Substitutions in a nanobody against a Sagittula sensor kinase

The starting design is a 121-residue nanobody that sits against a sensory box sensor histidine kinase/response regulator from Sagittula, possibly just one domain of it. All structures and outcomes here are model predictions, not experimental results.

Target sequence: MPDKRVLIVDDNADLARLMAEICRVLGHDALVAQDLNSGLEALTAGPRVALTLVDVSLPGGRNGFDFVDQARAIQPDLVYALMSGLGSSAERPAHHEDTTVLQKPIPMDQLKAILGGLKKAP

Starting nanobody: QVQLQESGGGLVQAGGSLRLSCAASGRGFSIKAMGWYRQAPGKERELVATIDDNGDILYADSVRGRFTIARDNAKNTVYLQMNSLNPEDTAVYYCNAFYLSIRRRSYNSYWGQGTQVTVSS

Structure prediction before any mutation:
């Protein structure tokens, strides 16, 4: 049942589209947003988003940490993963020191594990 | 925070076998996948084998048919049986736990300290 939706927030359109297609092949509906504001709008429009995959670097001097903070204020049960071309080398704000930043593109085994978790979420 | 206890490495002759173990412990997380990556001197860390919480397994092509991963879900422990070892399998083997932090609602990764496996000819 593809009713648990993934929101991908990344300004690299080709990479985001590829990730969305992988999600769909693995049985999950997926949306792409290219900046923080459109990501927040997608979160509240249409079917409920269960998971967001968000790039640390976003346009307009914004970043993925700001996005997830605001997204979770709107939807406290939202699950997320941060990703970056810098991977673990990405700088983090203090309140996210313990948050993993995954390497972009996310390895297939990690993406499958993330999506498998959606099937088990209440 | 997740903690990993690794064991089972060492020195073995070509054609021999070793069994690696990695046990995850701690509170506040849900393990989604566990497995091993390896890194030989001068090379990048590469996937060896993973098993997720549904039991789905992924092997690197270079170890398929020789290595077997299994998980004891009750103990949050994974085992890697390594058979028909050859010198090219010599590397540091790192256990990895991929998990959901329950309070933070984020996916995270934790690496073990690494276990040396040396295969002599």
């Amino acid at each position: 049942m593809p009713d648990k939706r993934v929101l991908i927030v990344d300004d690299n359109a080709d990479l985001a589209r590829l990730m969305a297609e992988i999600c769909r092949v693995l049985g999950h509906d997926a949306l792409v947003a290219q900046d923080l504001n459109s990501g927040l709008e997608a979160l509240t429009a249409g079917p409920r988003v269960a998971l967001t995959l968000v790039d640390v670097s976003l346009p307009g001097g914004r970043n993925g940490f700001d996005f997830v903070d605001q997204a979770r204020a709107i939807q406290p049960d939202l699950v997320y993963a941060l990703m970056s071309g810098l991977g673990s080398s990405a700088e983090r704000p203090a309140h996210h020191e313990d948050t993993t930043v995954l390497q972009k593109p996310i390895p297939m085994d990690q993406l499958k594990a993330i999506l498998g978790g959606l099937k088990k979420a209440p | 925070q997740v903690q990993l206890q690794e064991s089972g490495g060492g020195l073995v002759q070509a054609g021999g076998s070793l069994r690696l173990s990695c046990a995850a412990s701690g509170r506040g997380f849900s393990i989604k996948a566990m497995g091993w990556y390896r890194q030989a001197p001068g090379k990048e860390r590469e996937l060896v084998a993973t098993i997720d919480d549904n039991g789905d397994i992924l092997y690197a092509d270079s170890v398929r048919g020789r290595f077997t991963i299994a998980r004891d879900n009750a103990k949050n422990t994974v085992y890697l049986q390594m058979n028909s070892l050859n010198p090219e399998d010599t590397a540091v083997y790192y256990c990895n736990a991929f998990y959901l932090s329950i309070r933070r609602r984020s996916y995270n990764s934790y690496w073990g300290q690494g276990t040396q496996v040396t295969v002599s000819s």

Numbering is sequential along each chain, with no antibody scheme. The binder's CDR3 runs beside a target strand, where R105 and Y107 hydrogen-bond backbone to backbone with target Y80. Binder F98 rests against a target helix, and in CDR2, D53 and N54 engage target K120. Each step is compared with the parent, the best design so far.

Under F98->L, predicted binding is better. This CDR3 phenylalanine touches target L102, Q110, A113 and I114, while leucine keeps only Q110 and I114. Binder N96 also gains a hydrogen bond to target Q110. A smaller hydrophobic side chain may let the helix seat more comfortably. L98 enters the parent.

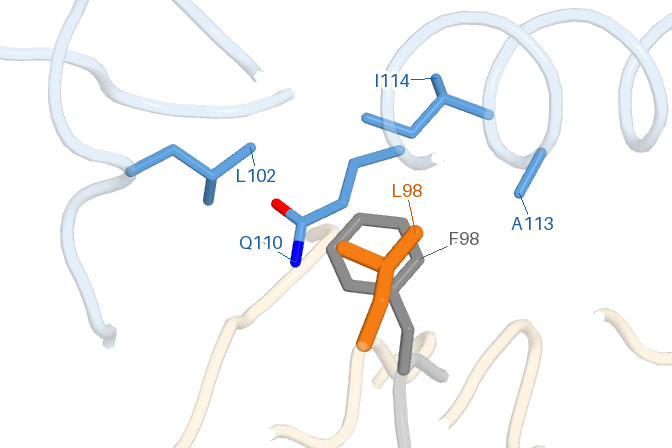
F98->L by target Q110 and I114, with the old side chain gray, the new one orange and target residues blue. The close-ups each come from a single predicted structure, whose polar contacts are dashed; the text goes by what most predictions agree on, which may be fewer bonds.

L98->Q is flagged for a large predicted affinity loss. Leucine lies against target Q110 and I114, but with glutamine there is no reliable pose. A polar amide is probably costly beside I114. The parent stays.

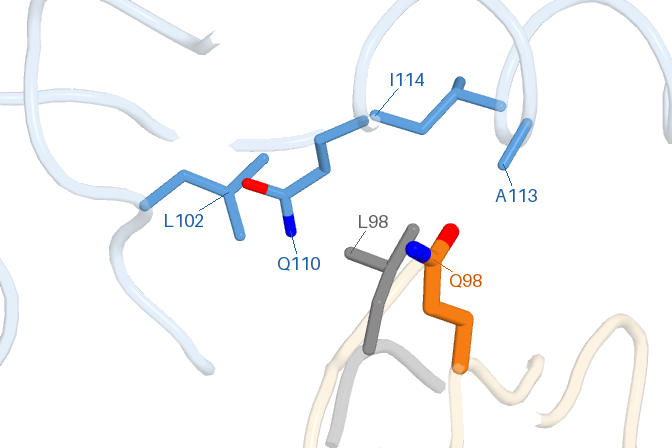
L98->Q near target L102, Q110, A113 and I114.

After R105->G and N108->H, both in CDR3, modelled binding is reduced. Glycine keeps the backbone bond to target Y80 but gives up arginine's packing on target R72, D77 and V79 and its bond to the D77 backbone. Histidine still bonds to target T100 and reaches T99. The missing arginine is a plausible cause, but the two effects can't be separated. Neither is kept.

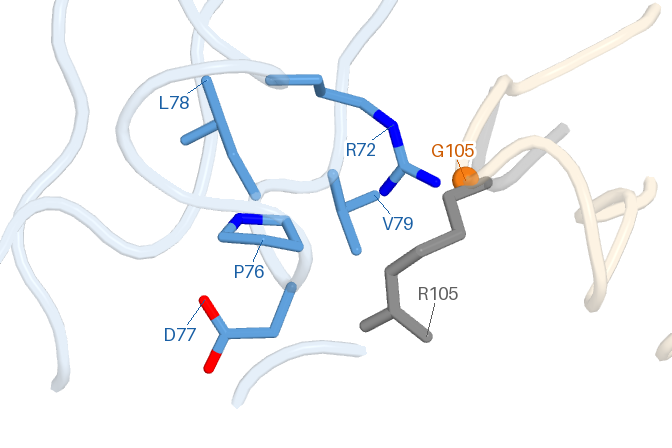
R105->G near target R72, D77 and V79.

The predicted consequence of L98->F with S109->G is much weaker binding. Phenylalanine recovers its old contacts, and binder N96 loses its bond to target Q110. Glycine, also in CDR3, keeps the backbone bond to target T100 but loses serine's contact with L102. The reversal at 98 fits the first step, and glycine may additionally loosen the loop. Both are dropped.

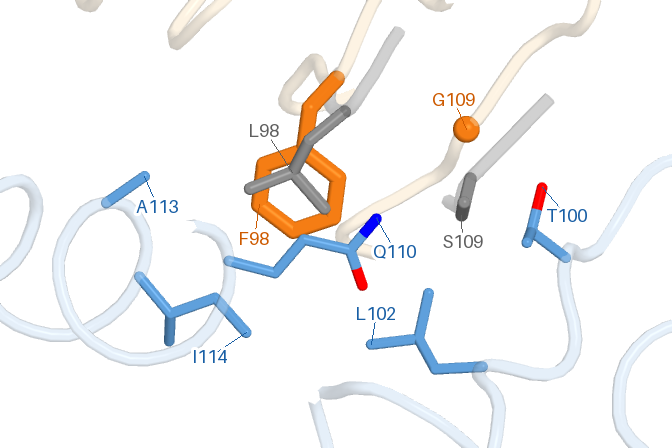
L98->F and S109->G near target T100, L102, Q110 and I114.

Under N54->W and S109->L, binding is expected to be better. In CDR2, tryptophan trades asparagine's hydrogen bond to target K120 for one to the G116 backbone, and spreads over target K119 through P122. Leucine keeps only the backbone bond to target T100. Binder D56 also gains a salt bridge with target K112. Both substitutions carry forward, with the credit undivided.

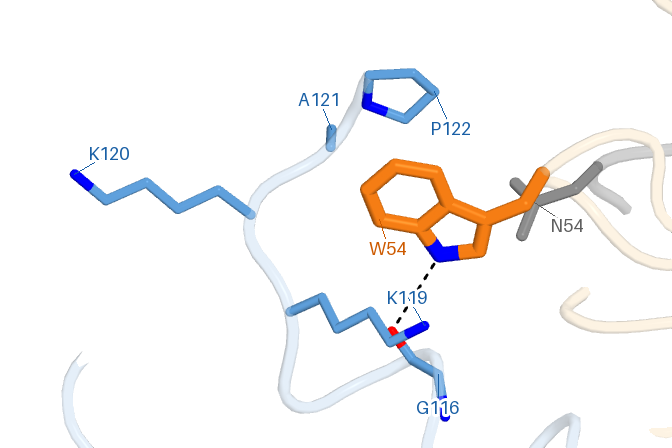
N54->W by target G116 and K119 through P122.

N108->Q is flagged for a predicted affinity loss. Glutamine makes the same kinds of contact with target T100 as asparagine, and binder W54 slips off target P122. The contacts don't clearly explain the result. N108 stays.

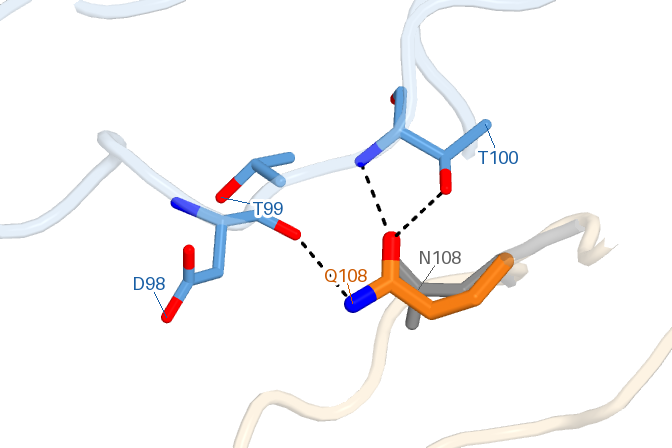
N108->Q near target D98, T99 and T100.

After K32->I and Y107->I, modelled binding is improved. In CDR1, lysine only grazes target A113, whereas isoleucine packs against it. At 107, isoleucine gives up tyrosine's contact with target L51 and its bond to the I114 backbone, but still touches V79 and I114 and pairs with Y80. Both plausibly suit this nonpolar surface, and they join the parent together.

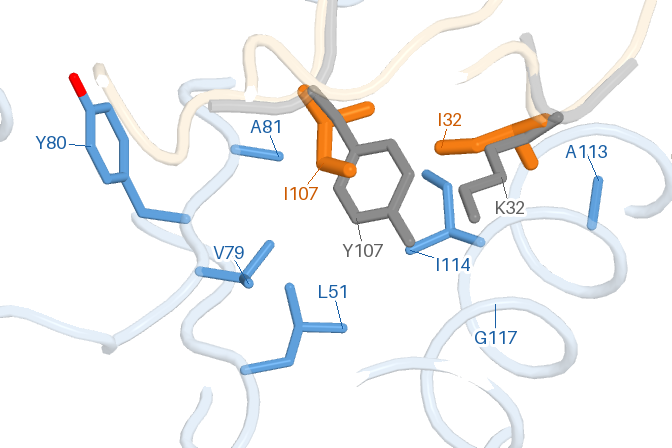
Y107->I and K32->I by target V79, Y80, A113 and I114.

The predicted consequence of R105->E with N108->S is much weaker binding. In the parent, arginine lies along target R72, D77, V79 and Y80, and asparagine touches T100 and bonds to the target D98 backbone. The variant finds no dependable pose. Glutamate could be repelled by target D77, though serine may share the blame. The parent stands.

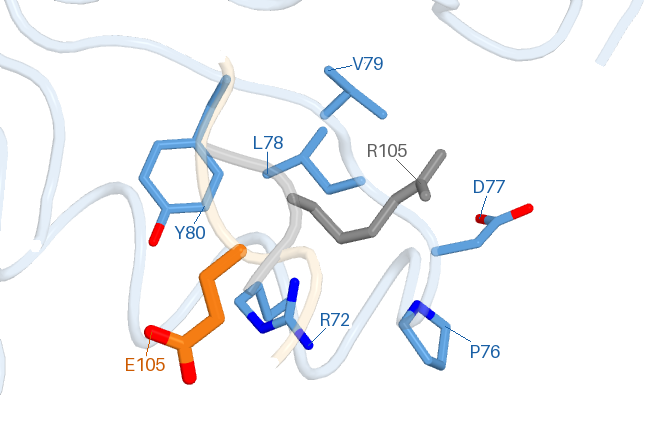
R105->E near target R72, D77, V79 and Y80.

Under N108->Q, now on the newer parent, predicted binding is about the same. Glutamine keeps the bond to the target D98 backbone, adds one to the T100 backbone and touches T99. These additions bring no evident benefit, so N108 remains.

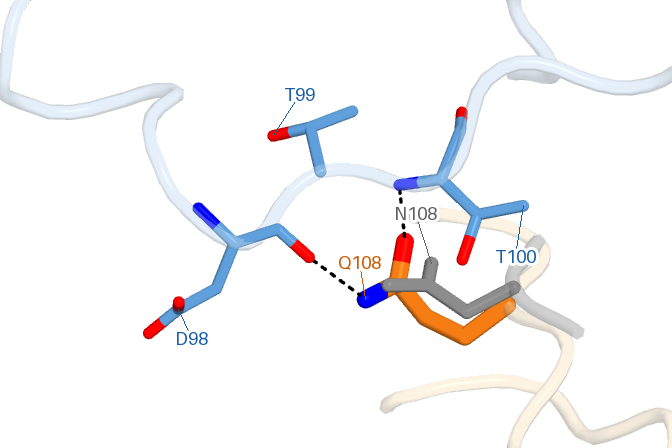
N108->Q beside target D98, T99 and T100.

W54->N is flagged as making little predicted difference to affinity. Tryptophan covers target G116, G117 and K120, while asparagine only brushes G116 and K119. The large ring seems dispensable in this parent, which cautions against crediting it for the earlier paired gain. The parent keeps W54.

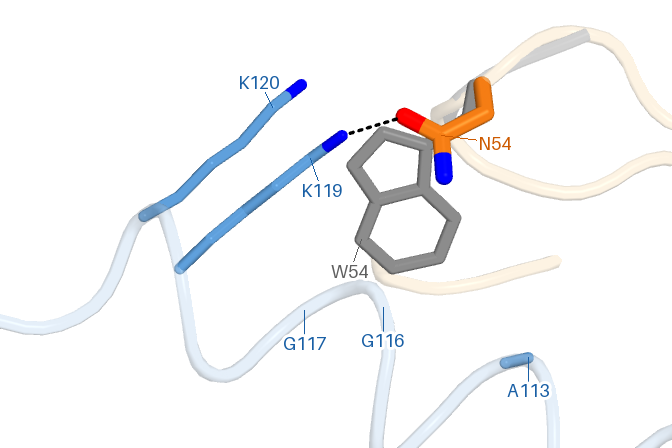
W54->N near target G116, G117, K119 and K120.

After I32->F, modelled binding is improved. Isoleucine reaches only target A113, while phenylalanine covers A113, I114, G117 and A121. Alanine and glycine leave room on a helix face, and a flat ring probably fills it well. F32 enters the parent.

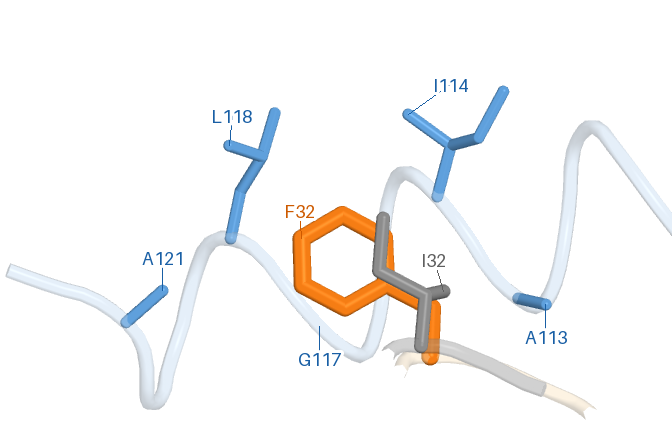
I32->F against target A113, I114, G117 and A121.

The predicted consequence of F32->V is weaker binding. Valine retreats to target A113 alone, much like isoleucine. This suggests that the site needs reach as well as hydrophobicity. F32 stays.

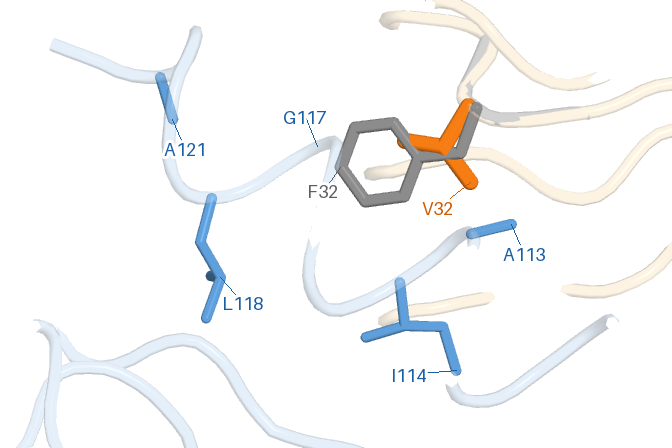
F32->V near target A113, I114, G117 and A121.

Under R105->W, binding is expected to be worse. Tryptophan preserves the packing on target R72, D77 and V79 and the pairing with Y80, but loses arginine's hydrogen bonds to the backbones of target D77 and P122. Bulk apparently can't replace that polar tip, so R105 remains.

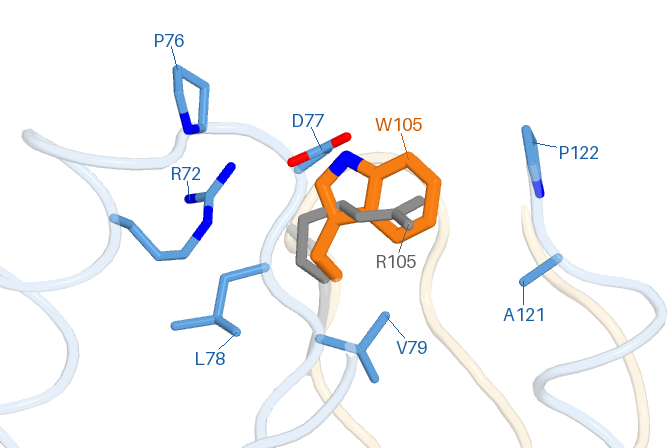
R105->W near target R72, D77, V79 and P122.

L100->I with R103->F, both in CDR3, is flagged for a large predicted affinity loss. Leucine touches only target V79, and isoleucine adds I114, G117 and L118. Arginine skims target R72, while phenylalanine makes no lasting contact. Binder R104 and N108 lose their bonds to target T99 and D98, so the loop may have shifted despite the added packing. Neither is kept.

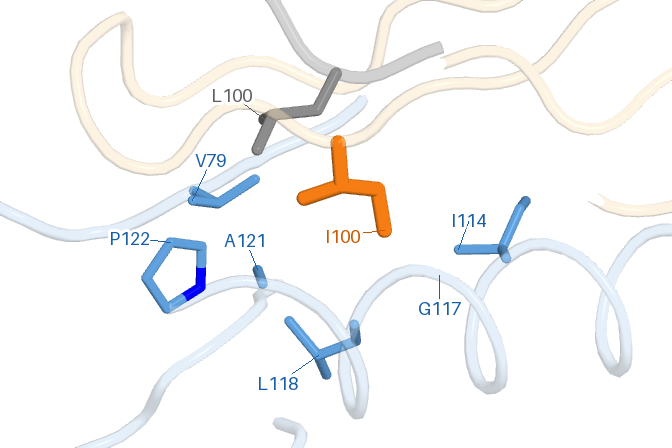
L100->I near target V79, I114, G117 and L118.

After L100->H, modelled binding is reduced. Histidine still touches target V79, and binder N108 switches its bond from the target D98 backbone to that of T100. A polar ring is presumably a poorer partner for valine than leucine is. L100 stays.

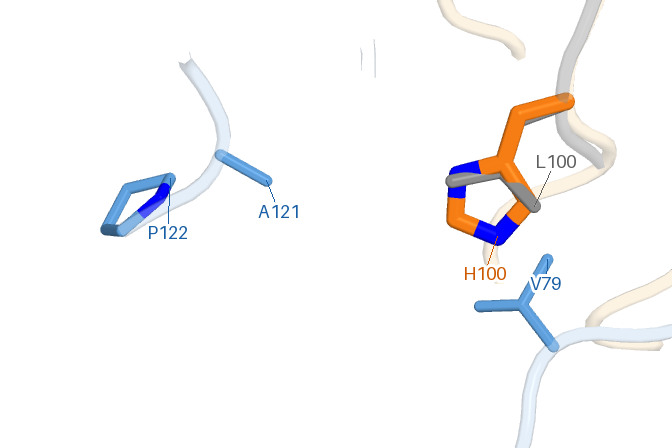
L100->H near target V79, A121 and P122.

The predicted consequence of L98->W with R105->W is much weaker binding. W98 adds target L102 and A113, as phenylalanine did, while binder F32 loses target I114 and binder D52 loses A113. W105 again lacks arginine's side-chain hydrogen bonds. Since R105->W alone costs less, crowding at 98 probably adds to the damage. Both are dropped.

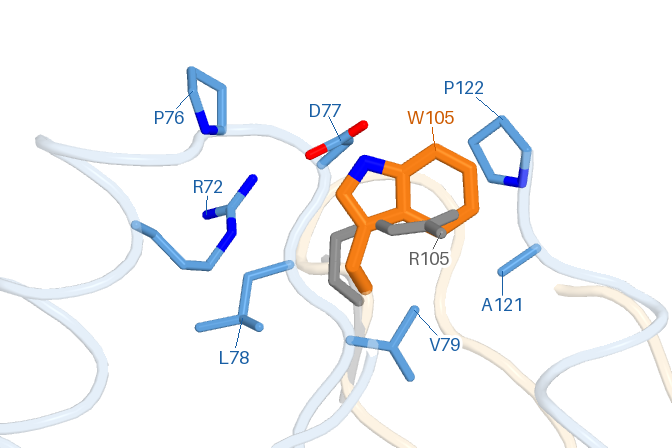
R105->W beside target D77, V79 and P122.

Under L100->E, predicted binding is worse. Glutamate keeps the contact with target V79 but puts a charge against a nonpolar side chain, a likely penalty. New bonds from binder R104 to target H95 and H96 evidently don't compensate. The parent is unchanged.

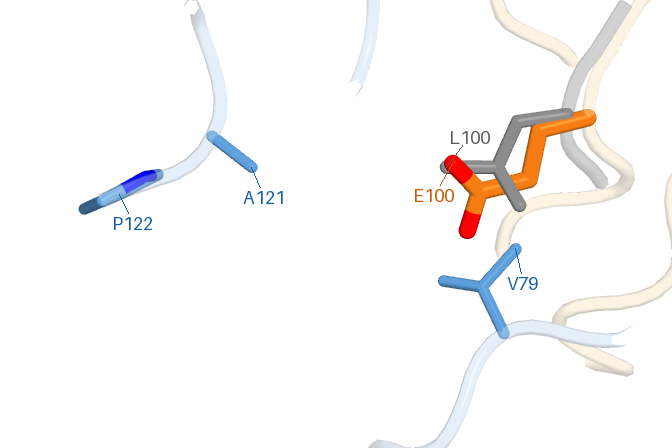
L100->E near target V79, A121 and P122.

L100->I on its own is flagged for a large predicted affinity loss. Leucine's contact with target V79 gives way to a complex with no trustworthy pose, so this substitution could account for the earlier loss with R103->F. Isoleucine is just as hydrophobic but branches next to the backbone, which suggests that shape matters here too. L100 stays.

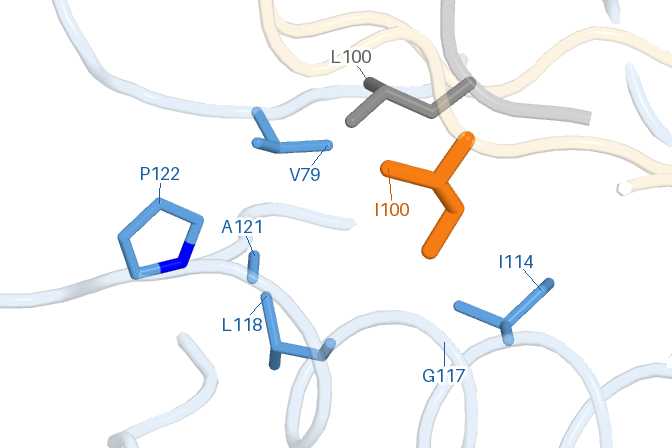
L100->I near target V79, I114, G117 and L118.

The best design overall carries K32->F, N54->W, F98->L, Y107->I and S109->L. It is predicted to bind far better than the starting design, and its interface is modelled with confidence.

Final nanobody: QVQLQESGGGLVQAGGSLRLSCAASGRGFSIFAMGWYRQAPGKERELVATIDDWGDILYADSVRGRFTIARDNAKNTVYLQMNSLNPEDTAVYYCNALYLSIRRRSINLYWGQGTQVTVSS

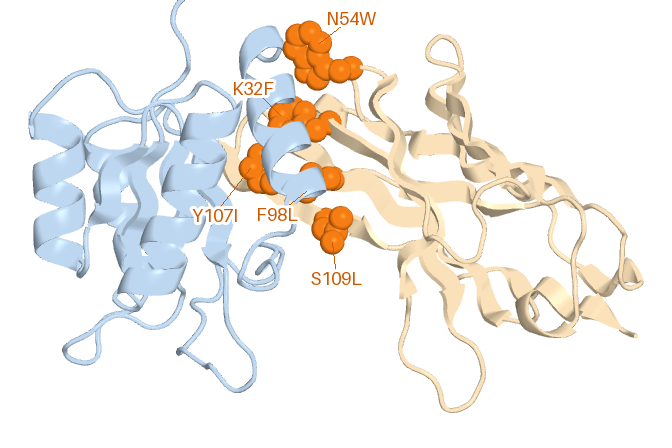
The whole final complex, with the target pale blue, the binder pale orange and side chains that differ from the start as orange spheres.

On the target's helix, the predictions favor hydrophobic side chains sized to their sites: phenylalanine at binder 32 over target A113, I114, G117 and A121, and leucine at binder 98 against Q110 and I114. Binder D53 and D56 meet target K120 and K112 in salt bridges, though neither was varied. Position 54 accepts tryptophan or asparagine.

Along the target's strand, they favor CDR3 pairing with the Y80 backbone, leucine at binder 100 against V79, and arginine at binder 105 bonding to the D77 and P122 backbones. I107 and L109 fit, although each arrived with another substitution, and glutamine offers nothing over N108.

The predictions argue against aromatics or glutamine at binder 98, small side chains at 32, replacing R105, and isoleucine, histidine or glutamate at 100. Extra contacts alone are a poor guide on this target, since several variants add them and still lose predicted affinity.